Antibody recognition of a mixed polar and hydrophobic surface on Chromobox protein like protein 5

A surface that interleaves charged and hydrophobic side chains poses a difficult chemical problem. Burying its nonpolar groups is favorable, but covering them also strips water from neighboring carboxylates and amides, which then need new partners. The site considered here, on Chromobox protein like protein 5 from Attini, is of this kind, with leucine, methionine and valine lying among aspartates on strands and loops. The binder is an antibody Fv. All structures and effects on binding come from computation, and none is measured.

The target sequence is: MKDDSRIQGFKRELEADKILGSADDNGKLMYLMQWKGTDAVDMVSASEANAKCPQIVIRFYEERITWKRAKVKP

The starting design is: VH: QVHLEESGGGLVKPGGSLRLSCVASGFTLSNYHASWIRQAPGKGLEWLSYIISSGYMASNADSMKGRFTISRDNARSSLYLQVHSLRVEDTAVYYCARRDYDSSPSRLQLAHWGQGTLVTVSS VL: QSALTQPPSASGTPGQRVTISCSGSSSKIETSSVHWYQQLPGTAPKLLIYSNNNRPSGVPDRFSGSRSGTSASLAISGLRSEDEADYYCAARIPDELMWVFGTGTKVTVL

Modelled complex:
């Protein structure tokens, strides 16, 4: 019996707000998405988020950029 | 019937450890996020921790960091709270609860709490 | 830091309307949905209002919630003796996977 179906992720038809984290599900990149208009959070696929809310995805990675100084050869 | 049942509480001396369990029935636990909440005698509710449905991410209240570890085993329909270095102020009823979906008018589920398990820490 | 402030008590006589406020001190709380829980003596908390103003099935319509800015309110109209309980607001902290409860309000029916 499929009584536990939920409106989750992009099926909520809400504006994406922020990605709170990422996880690797057997080679499939997933994001934990926060939505405007609810306090709910859901896992969504990176492929769907990249297509539907790319600026949210860009912001997530911009906040996590680190800079490394290349080593100089003698 | 949606049901959550906590167990593993009891009397323990300061510095001790316990593993609290929460067994879910009547629903598919892996579809839901979950929390642990506690309530000291005569006090209010204190959120302790949150774990997402997959178990890949969890968060703990600042007061619990380093001493409490939340986990889940979806295959056994179970949530866990491992508590270490217990103190007298950790004496409380510990509840598990599942997270409701709040923006789906056709599939709304109420928050469901267990009955709680009492942890008493005394010297 | 993360507490939601509620009055410690509220009271009324049967039939009166009682309101309970819930306020956060952070602008991040301002954007969160607020939920309300009822805890009868000796029992686990029960969800009473979700997402500011929605009533779950089985909750009487004399319970209502509202939200304005950083403040939320629970109203109990037509107060009854069985409403004597503790009431808590709750919210998620935006941008974090963390929750906070209000300080709690004891409602007494006189």
């Amino acid at each position: 019996m499929k009584d536990d179906s939920r409106i989750q992720g992009f099926k909520r038809e809400l504006e994406a707000d922020k990605i709170l984290g990422s996880a690797d599900d057997n080679g499939k990149l997933m994001y934990l998405m926060q939505w405007k208009g609810t306090d709910a959070v859901d896992m969504v696929s990176a492929s769907e988020a990249n297509a539907k809310c790319p600026q949210i995805v860009i912001r997530f990675y911009e906040e996590r950029i680190t800079w490394k100084r290349a080593k100089v050869k003698p | 019937q949606v049901h959550l049942e906590e167990s593993g509480g009891g009397l323990v001396k300061p510095g001790g450890s316990l593993r609290l369990s929460c067994v879910a029935s009547g629903f598919t636990l892996s579809n839901y996020h979950a929390s642990w909440i506690r309530q000291a005698p005569g006090k209010g509710l204190e959120w302790l921790s949150y774990i997402i449905s997959s178990g890949y991410m969890a968060s703990n209240a600042d007061s619990m960091k380093g001493r409490f570890t939340i986990s889940r085993d979806n295959a056994r329909s179970s949530l866990y709270l491992q508590v270490h270095s217990l103190r007298v102020e950790d004496t409380a009823v510990y509840y598990c609860a599942r997270r409701d979906y709040d923006s789906s008018p056709s599939r709304l589920q109420l928050a469901h709490w267990g009955q709680g398990t009492l942890v008493t820490v005394s010297s | 830091q993360s507490a939601l402030t509620q009055p410690p008590s509220a009271s009324g006589t049967p039939g009166q309307r009682v309101t309970i406020s819930c306020s956060g001190s952070s602008s991040k709380i301002e954007t969160s949905s607020v939920h309300w829980y009822q805890q009868l003596p000796g029992t686990a908390p029960k969800l009473l209002i979700y997402s500011n103003n929605n009533r779950p099935s089985g909750v009487p319509d004399r319970f209502s919630g509202s939200r304005s800015g950083t403040s939320a309110s629970l109203a109990i109209s037509g107060l009854r003796s069985e409403d004597e309980a503790d009431y808590y607001c709750a919210a998620r902290i935006p941008d974090e996977l963390m929750w906070v409860f209000g300080t709690g309000t004891k409602v007494t029916v006189l």

Numbering runs sequentially along each chain. Antibody residues are labelled heavy or light, and unlabelled residues belong to the target. Each trial is compared with the parent sequence, the best design up to that point. In the starting model, heavy CDR-H2 covers Leu32, Val41 and Met43, light CDR-L3 meets Lys18 and Gln34, and both chains contact Asp39.

The first trial, light D95E, is predicted to diminish binding. Light Asp95 forms a salt bridge with Lys18 and hydrogen bonds to Gln34 through both side chain and backbone, while lying near the like charge of Asp17. The glutamate variant has no reliable pose. Since charge is conserved, the extra methylene probably misplaces the carboxylate.

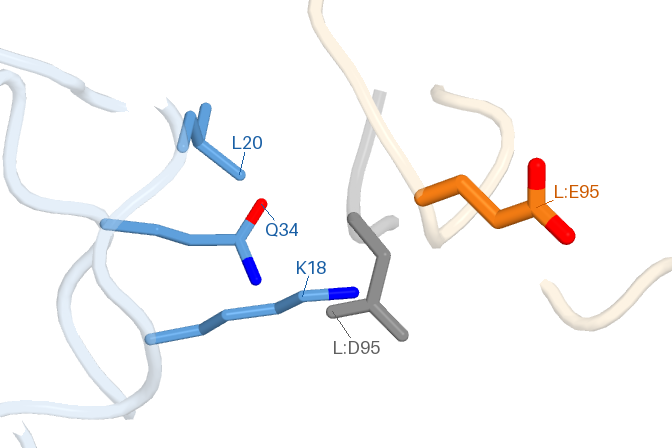
Light D95E near target Lys18 and Gln34, with the old side chain gray, the new one orange and target residues blue. Only one of the repeated predictions is pictured each time, with dashes for its possible hydrogen bonds; some don't hold up in repeat predictions, and the text doesn't count them.

Heavy I52L + light L97V comes out behind in the prediction. Heavy Ile52 rests against Leu32 and Met43, and light Leu97 against Leu32. Both replacements remain hydrophobic, yet the complex cannot be modelled with confidence. Shape may therefore matter around Leu32, although either edit could be responsible.

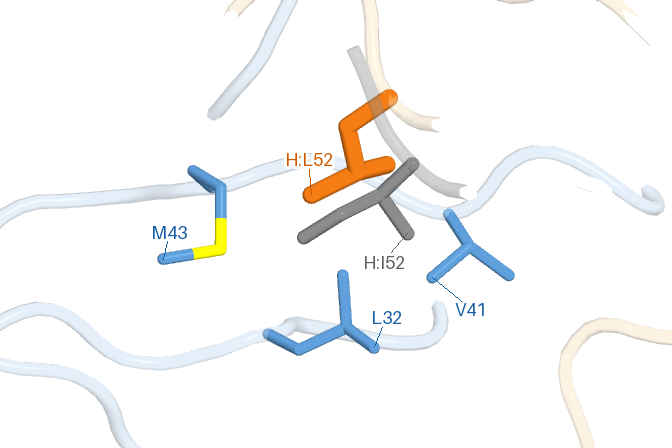
Heavy I52L beside target Leu32, Val41 and Met43.

The combination heavy F27S + heavy I52Q + heavy R99S + light P94D is predicted to diminish binding. It replaces a hydrophobic partner of Leu32 and Met43 with an amide and removes the salt bridge from heavy Arg99 to Asp39. Heavy Phe27 and light Pro94 have little or no target contact. No dependable pose emerges, and the cause cannot be isolated.

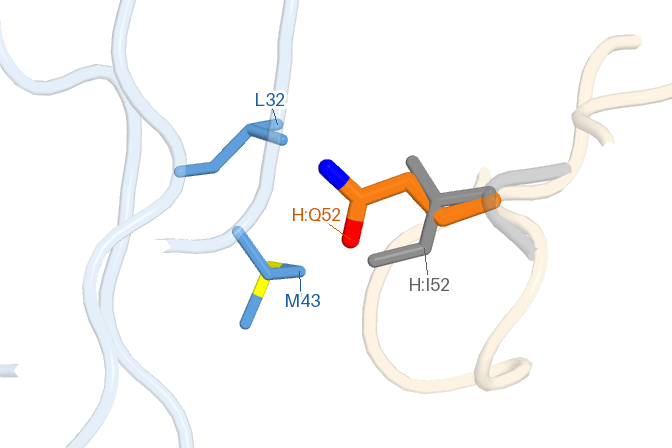
Heavy I52Q with target Leu32 and Met43.

With heavy Y56W + heavy R99K + heavy Y101R + light L97K, the design falls behind in the prediction. Heavy Tyr56 hydrogen bonds to Asp25, heavy Arg99 pairs with Asp39, and heavy Tyr101 hydrogen bonds to Gln8. The variant's placement is uncertain, but putting lysine where light Leu97 meets nonpolar Leu32 is one plausible liability.

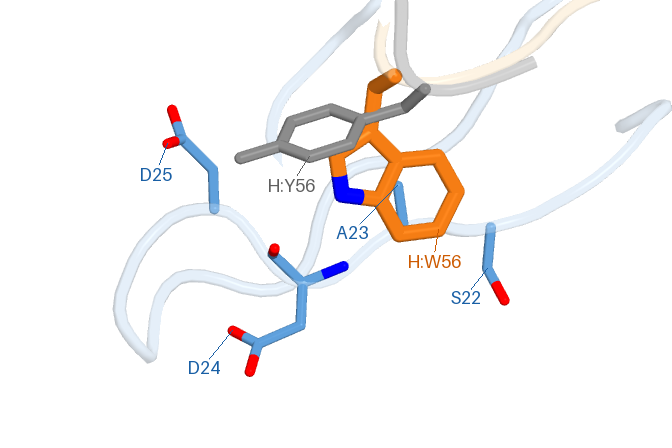
Heavy Y56W near target Ala23, Asp24 and Asp25.

Light L97P alone is predicted to diminish binding, and leaves no trustworthy pose. Proline has less reach than the leucine that touches Leu32, and it constrains the backbone. Lost packing or a distorted CDR-L3 could each account for the result.

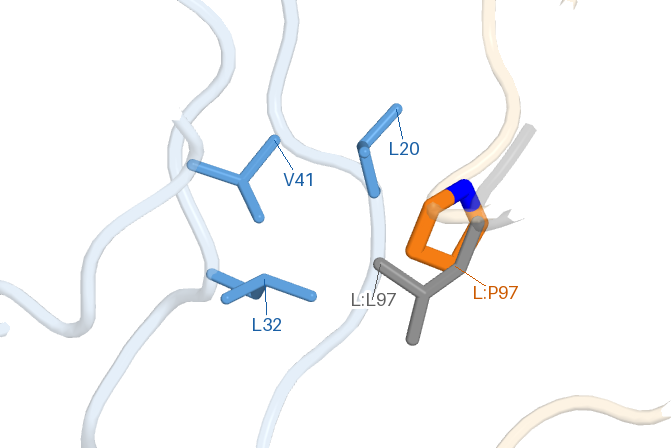
Light L97P with target Leu20, Leu32 and Val41.

Light P94R is predicted to boost binding and enters the parent sequence. Proline only grazes Gln34, whereas arginine packs against it. The longer side chain also brings positive charge toward an acidic part of the target, which may contribute.

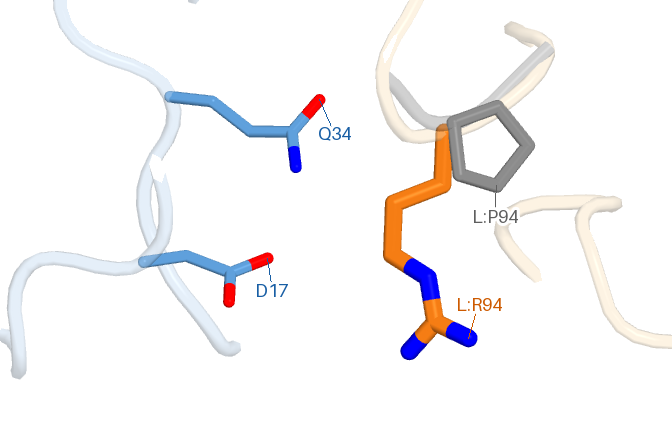
Light P94R near target Asp17 and Gln34.

Heavy Y56L + light T31S comes out ahead in the prediction, and both edits are retained. Heavy Leu56 gives up the tyrosine's hydrogen bond to Asp25 and its contact with Ala23, but lies against Asp25 and Met43. Light position 31 has no persistent contact in either form, while light Arg92 and light Trp99 lose packing on Asp39. Better coverage of Met43 is a reasonable explanation, though the edits are not tested separately.

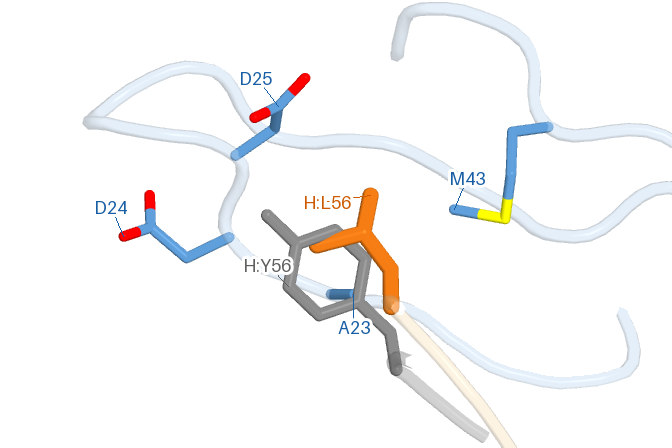
Heavy Y56L beside target Asp25 and Met43.

The prediction places heavy S104Q + light R94P behind. In the current parent sequence, light Arg94 forms salt bridges with Asp17 and Asp39, packs against Gln34, and hydrogen bonds to the backbone of Trp35 and Thr38. Proline keeps only a faint contact with Gln34. Heavy position 104 brushes Ile7 either way, so the loss most likely reflects the arginine, consistent with its earlier gain.

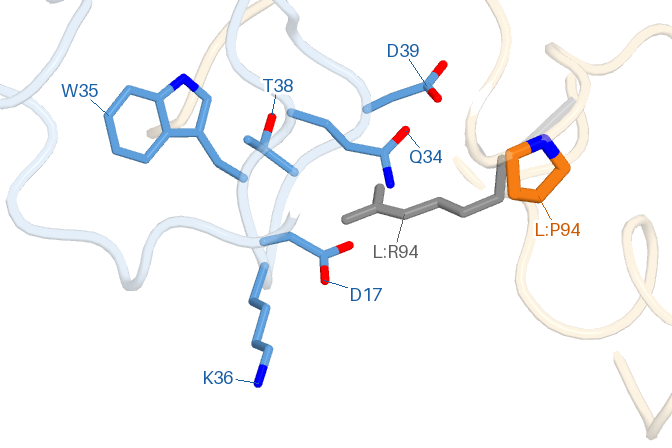
Light R94P with target Asp17, Gln34, Trp35, Thr38 and Asp39.

Heavy Y101P + light E96Q leaves predicted binding about the same and is not adopted. At this stage heavy Tyr101 only skims Thr38, Asp39 and Ala40, so proline has little contact to lose. Light position 96 stays marginal to Leu20 and Gln34 with or without its charge.

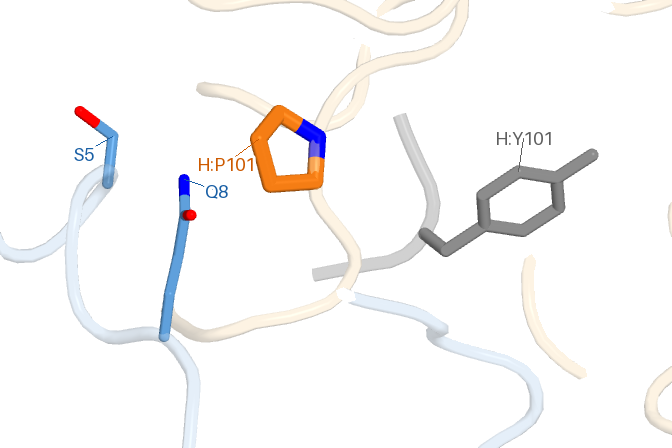
Heavy Y101P near target Ser5 and Gln8.

For heavy Y32F + light S32R, the prediction is diminished binding. Heavy Tyr32 packs against Asp3 and light Ser32 grazes Asp39, but neither replacement holds a contact. The pose moves, and although heavy Leu108 reaches Ala40, light Arg94 loses its Gln34 packing and its hydrogen bonds to Trp35 and Thr38. That disruption may explain the outcome.

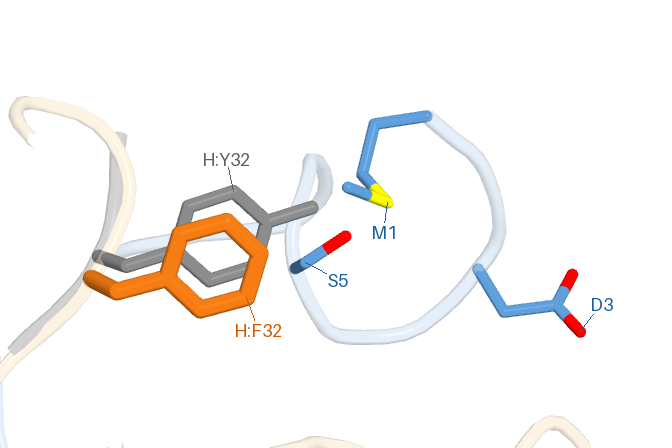
Heavy Y32F with target Met1, Asp3 and Ser5.

Heavy S106G makes no appreciable difference to predicted binding and is set aside. Neither serine nor glycine engages the target consistently, suggesting that the hydroxyl contributes little.

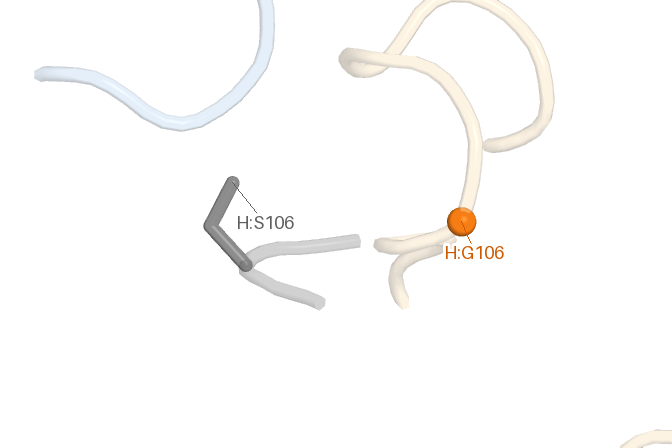
Heavy S106G, with no target residue close enough to be drawn.

Light S32Y + light R92S comes out far behind in the prediction. Light Arg92 packs against Gln34 and hydrogen bonds to both that residue and the Asp39 backbone, a span that serine is too short to reproduce. No reliable pose remains. Losing this bridge is the likelier cause, although added bulk at light position 32, beside Asp39, may also interfere.

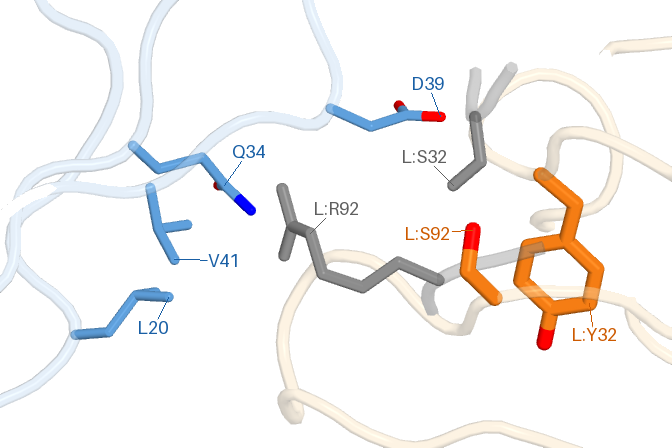
Light R92S and light S32Y near target Gln34, Asp39 and Val41.

Heavy Y50L + heavy I52V is predicted to boost binding, and the pair is carried forward. Heavy Val52 preserves the contacts with Leu32 and Met43. Heavy Leu50 relinquishes the tyrosine's now slight contact with Val41, against which light Arg92 comes to rest. The smaller side chains may permit a closer fit. Valine also keeps the beta branching of isoleucine, which the earlier leucine and glutamine lack.

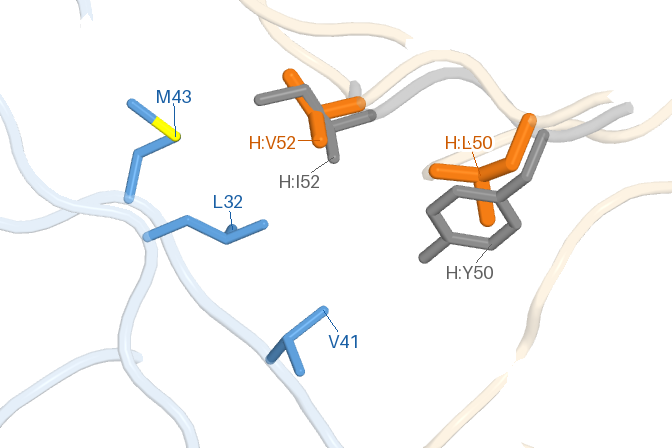
Heavy I52V and heavy Y50L with target Leu32, Val41 and Met43.

Predicted binding is essentially unchanged by heavy S106K, and the parent sequence stands. The lysine finds no stable partner, and a new backbone hydrogen bond from light Ser33 to Asp39 brings no evident benefit.

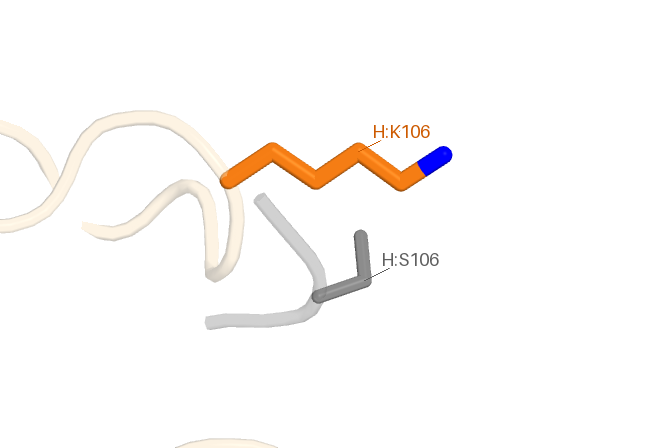
Heavy S106K, with no target residue within drawing range.

Heavy D100N + heavy S106K + heavy L108T + light E96T comes out ahead in the prediction and becomes the parent sequence. In a shifted pose, heavy Lys106 packs against Leu14 and its backbone hydrogen bonds to Thr38, heavy Thr108 meets Ala40, and heavy Pro105 engages Arg12. Heavy Asn100 and light Thr96 make little or no contact, but removing two negative charges may suit an aspartate-rich surface. Because the lysine alone is neutral, the gain appears to require at least one of the other edits.

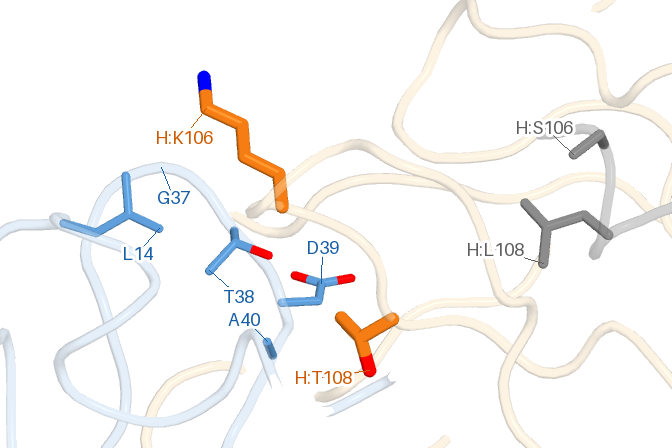
Heavy S106K and heavy L108T near target Leu14, Thr38 and Ala40.

Heavy R99W + heavy T108R finishes level in the prediction and is not kept. Heavy Arg99, originally paired with Asp39, now lies near the like charge of Arg12, and tryptophan removes that repulsion. As the pose shifts, light Arg94 gains a salt bridge to Asp39, but the heavy loop loses contacts with Ser5, Arg12 and Ala40. These effects may cancel.

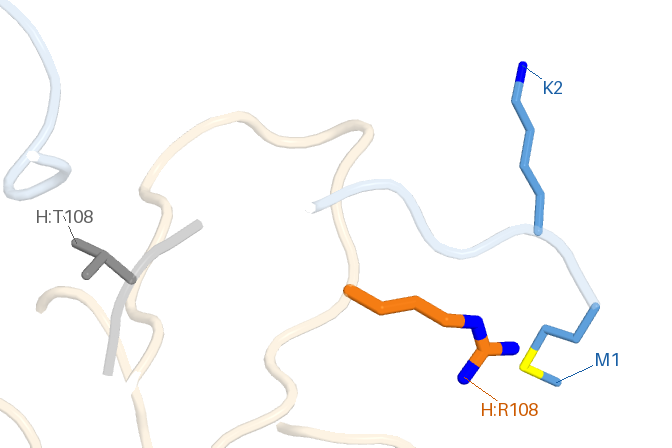
Heavy T108R near target Met1 and Lys2.

Heavy R107S is predicted to boost binding and is retained. The arginine barely reaches Thr38, and serine only brushes Thr38 and Asp39. The larger changes lie elsewhere: heavy Tyr101 takes over packing on Arg12 from heavy Pro105 and gains a backbone hydrogen bond to Ser5, while heavy Leu56 reaches Met30. Removing a bulky, largely unpaired cation may let the loop settle.

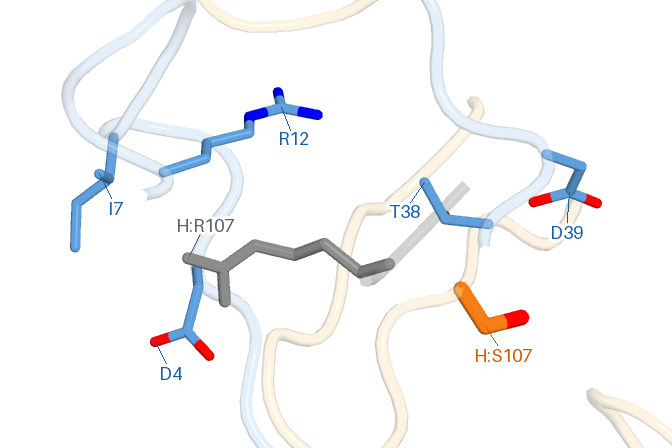
Heavy R107S with target Asp4, Arg12, Thr38 and Asp39.

Heavy S30N + heavy L56D + heavy Y101N + light L97F comes out behind in the prediction. Heavy Asp56 abandons the leucine's packing on Asp25, Met30 and Met43, and brings negative charge near Asp24. Heavy Asn101 contacts Gln8 in place of the tyrosine's network with Asp4, Ser5, Arg12 and Ala40, and heavy Asn30 has no steady partner. Light Phe97 adds contact with Val41 and light Arg92 pairs with Asp39 in the altered pose, but these gains apparently fail to compensate.

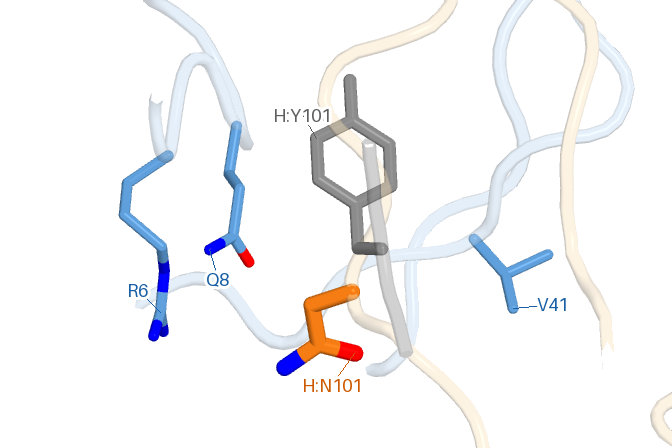
Heavy Y101N near target Arg6, Gln8 and Val41.

The best design overall is the one produced by heavy R107S, carrying heavy Y50L + I52V + Y56L + D100N + S106K + R107S + L108T and light T31S + P94R + E96T. It comes out far ahead of the start in the prediction, with a confidently modelled interface.

Its sequence is: VH: QVHLEESGGGLVKPGGSLRLSCVASGFTLSNYHASWIRQAPGKGLEWLSLIVSSGLMASNADSMKGRFTISRDNARSSLYLQVHSLRVEDTAVYYCARRNYDSSPKSTQLAHWGQGTLVTVSS VL: QSALTQPPSASGTPGQRVTISCSGSSSKIESSSVHWYQQLPGTAPKLLIYSNNNRPSGVPDRFSGSRSGTSASLAISGLRSEDEADYYCAARIRDTLMWVFGTGTKVTVL

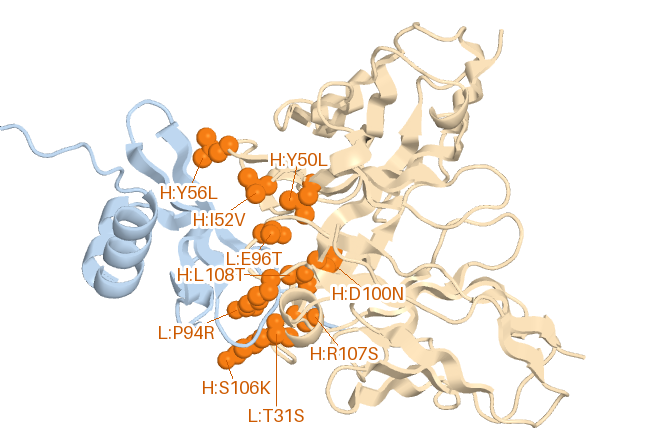
The final complex, with the target pale blue, the binder pale orange and side chains that differ from the start as orange spheres.

The predictions favor a binder that meets each part of this surface with its own chemistry. Around Gln34, they favor arginines at light positions 92 and 94, which reach the target backbone and nearby aspartates, and a short carboxylate at light position 95 for Lys18. The hydrophobic patch of Met30, Leu32 and Met43 suits modest nonpolar side chains: heavy Val52, heavy Leu56, heavy Met57 and light Leu97. Asp39 takes hydrogen bonds from light His35 and heavy Thr108. In the final model, heavy Tyr32, heavy Arg98, heavy Tyr101 and heavy Ser103 hold the target's N-terminal loop, and heavy position 107 is better as serine than as arginine. The changes to avoid are lengthening light Asp95, putting proline at light position 94 or 97 and, on the evidence of combined edits only, shortening light Arg92, enlarging light Ser32 or placing polar or charged groups against the hydrophobic patch.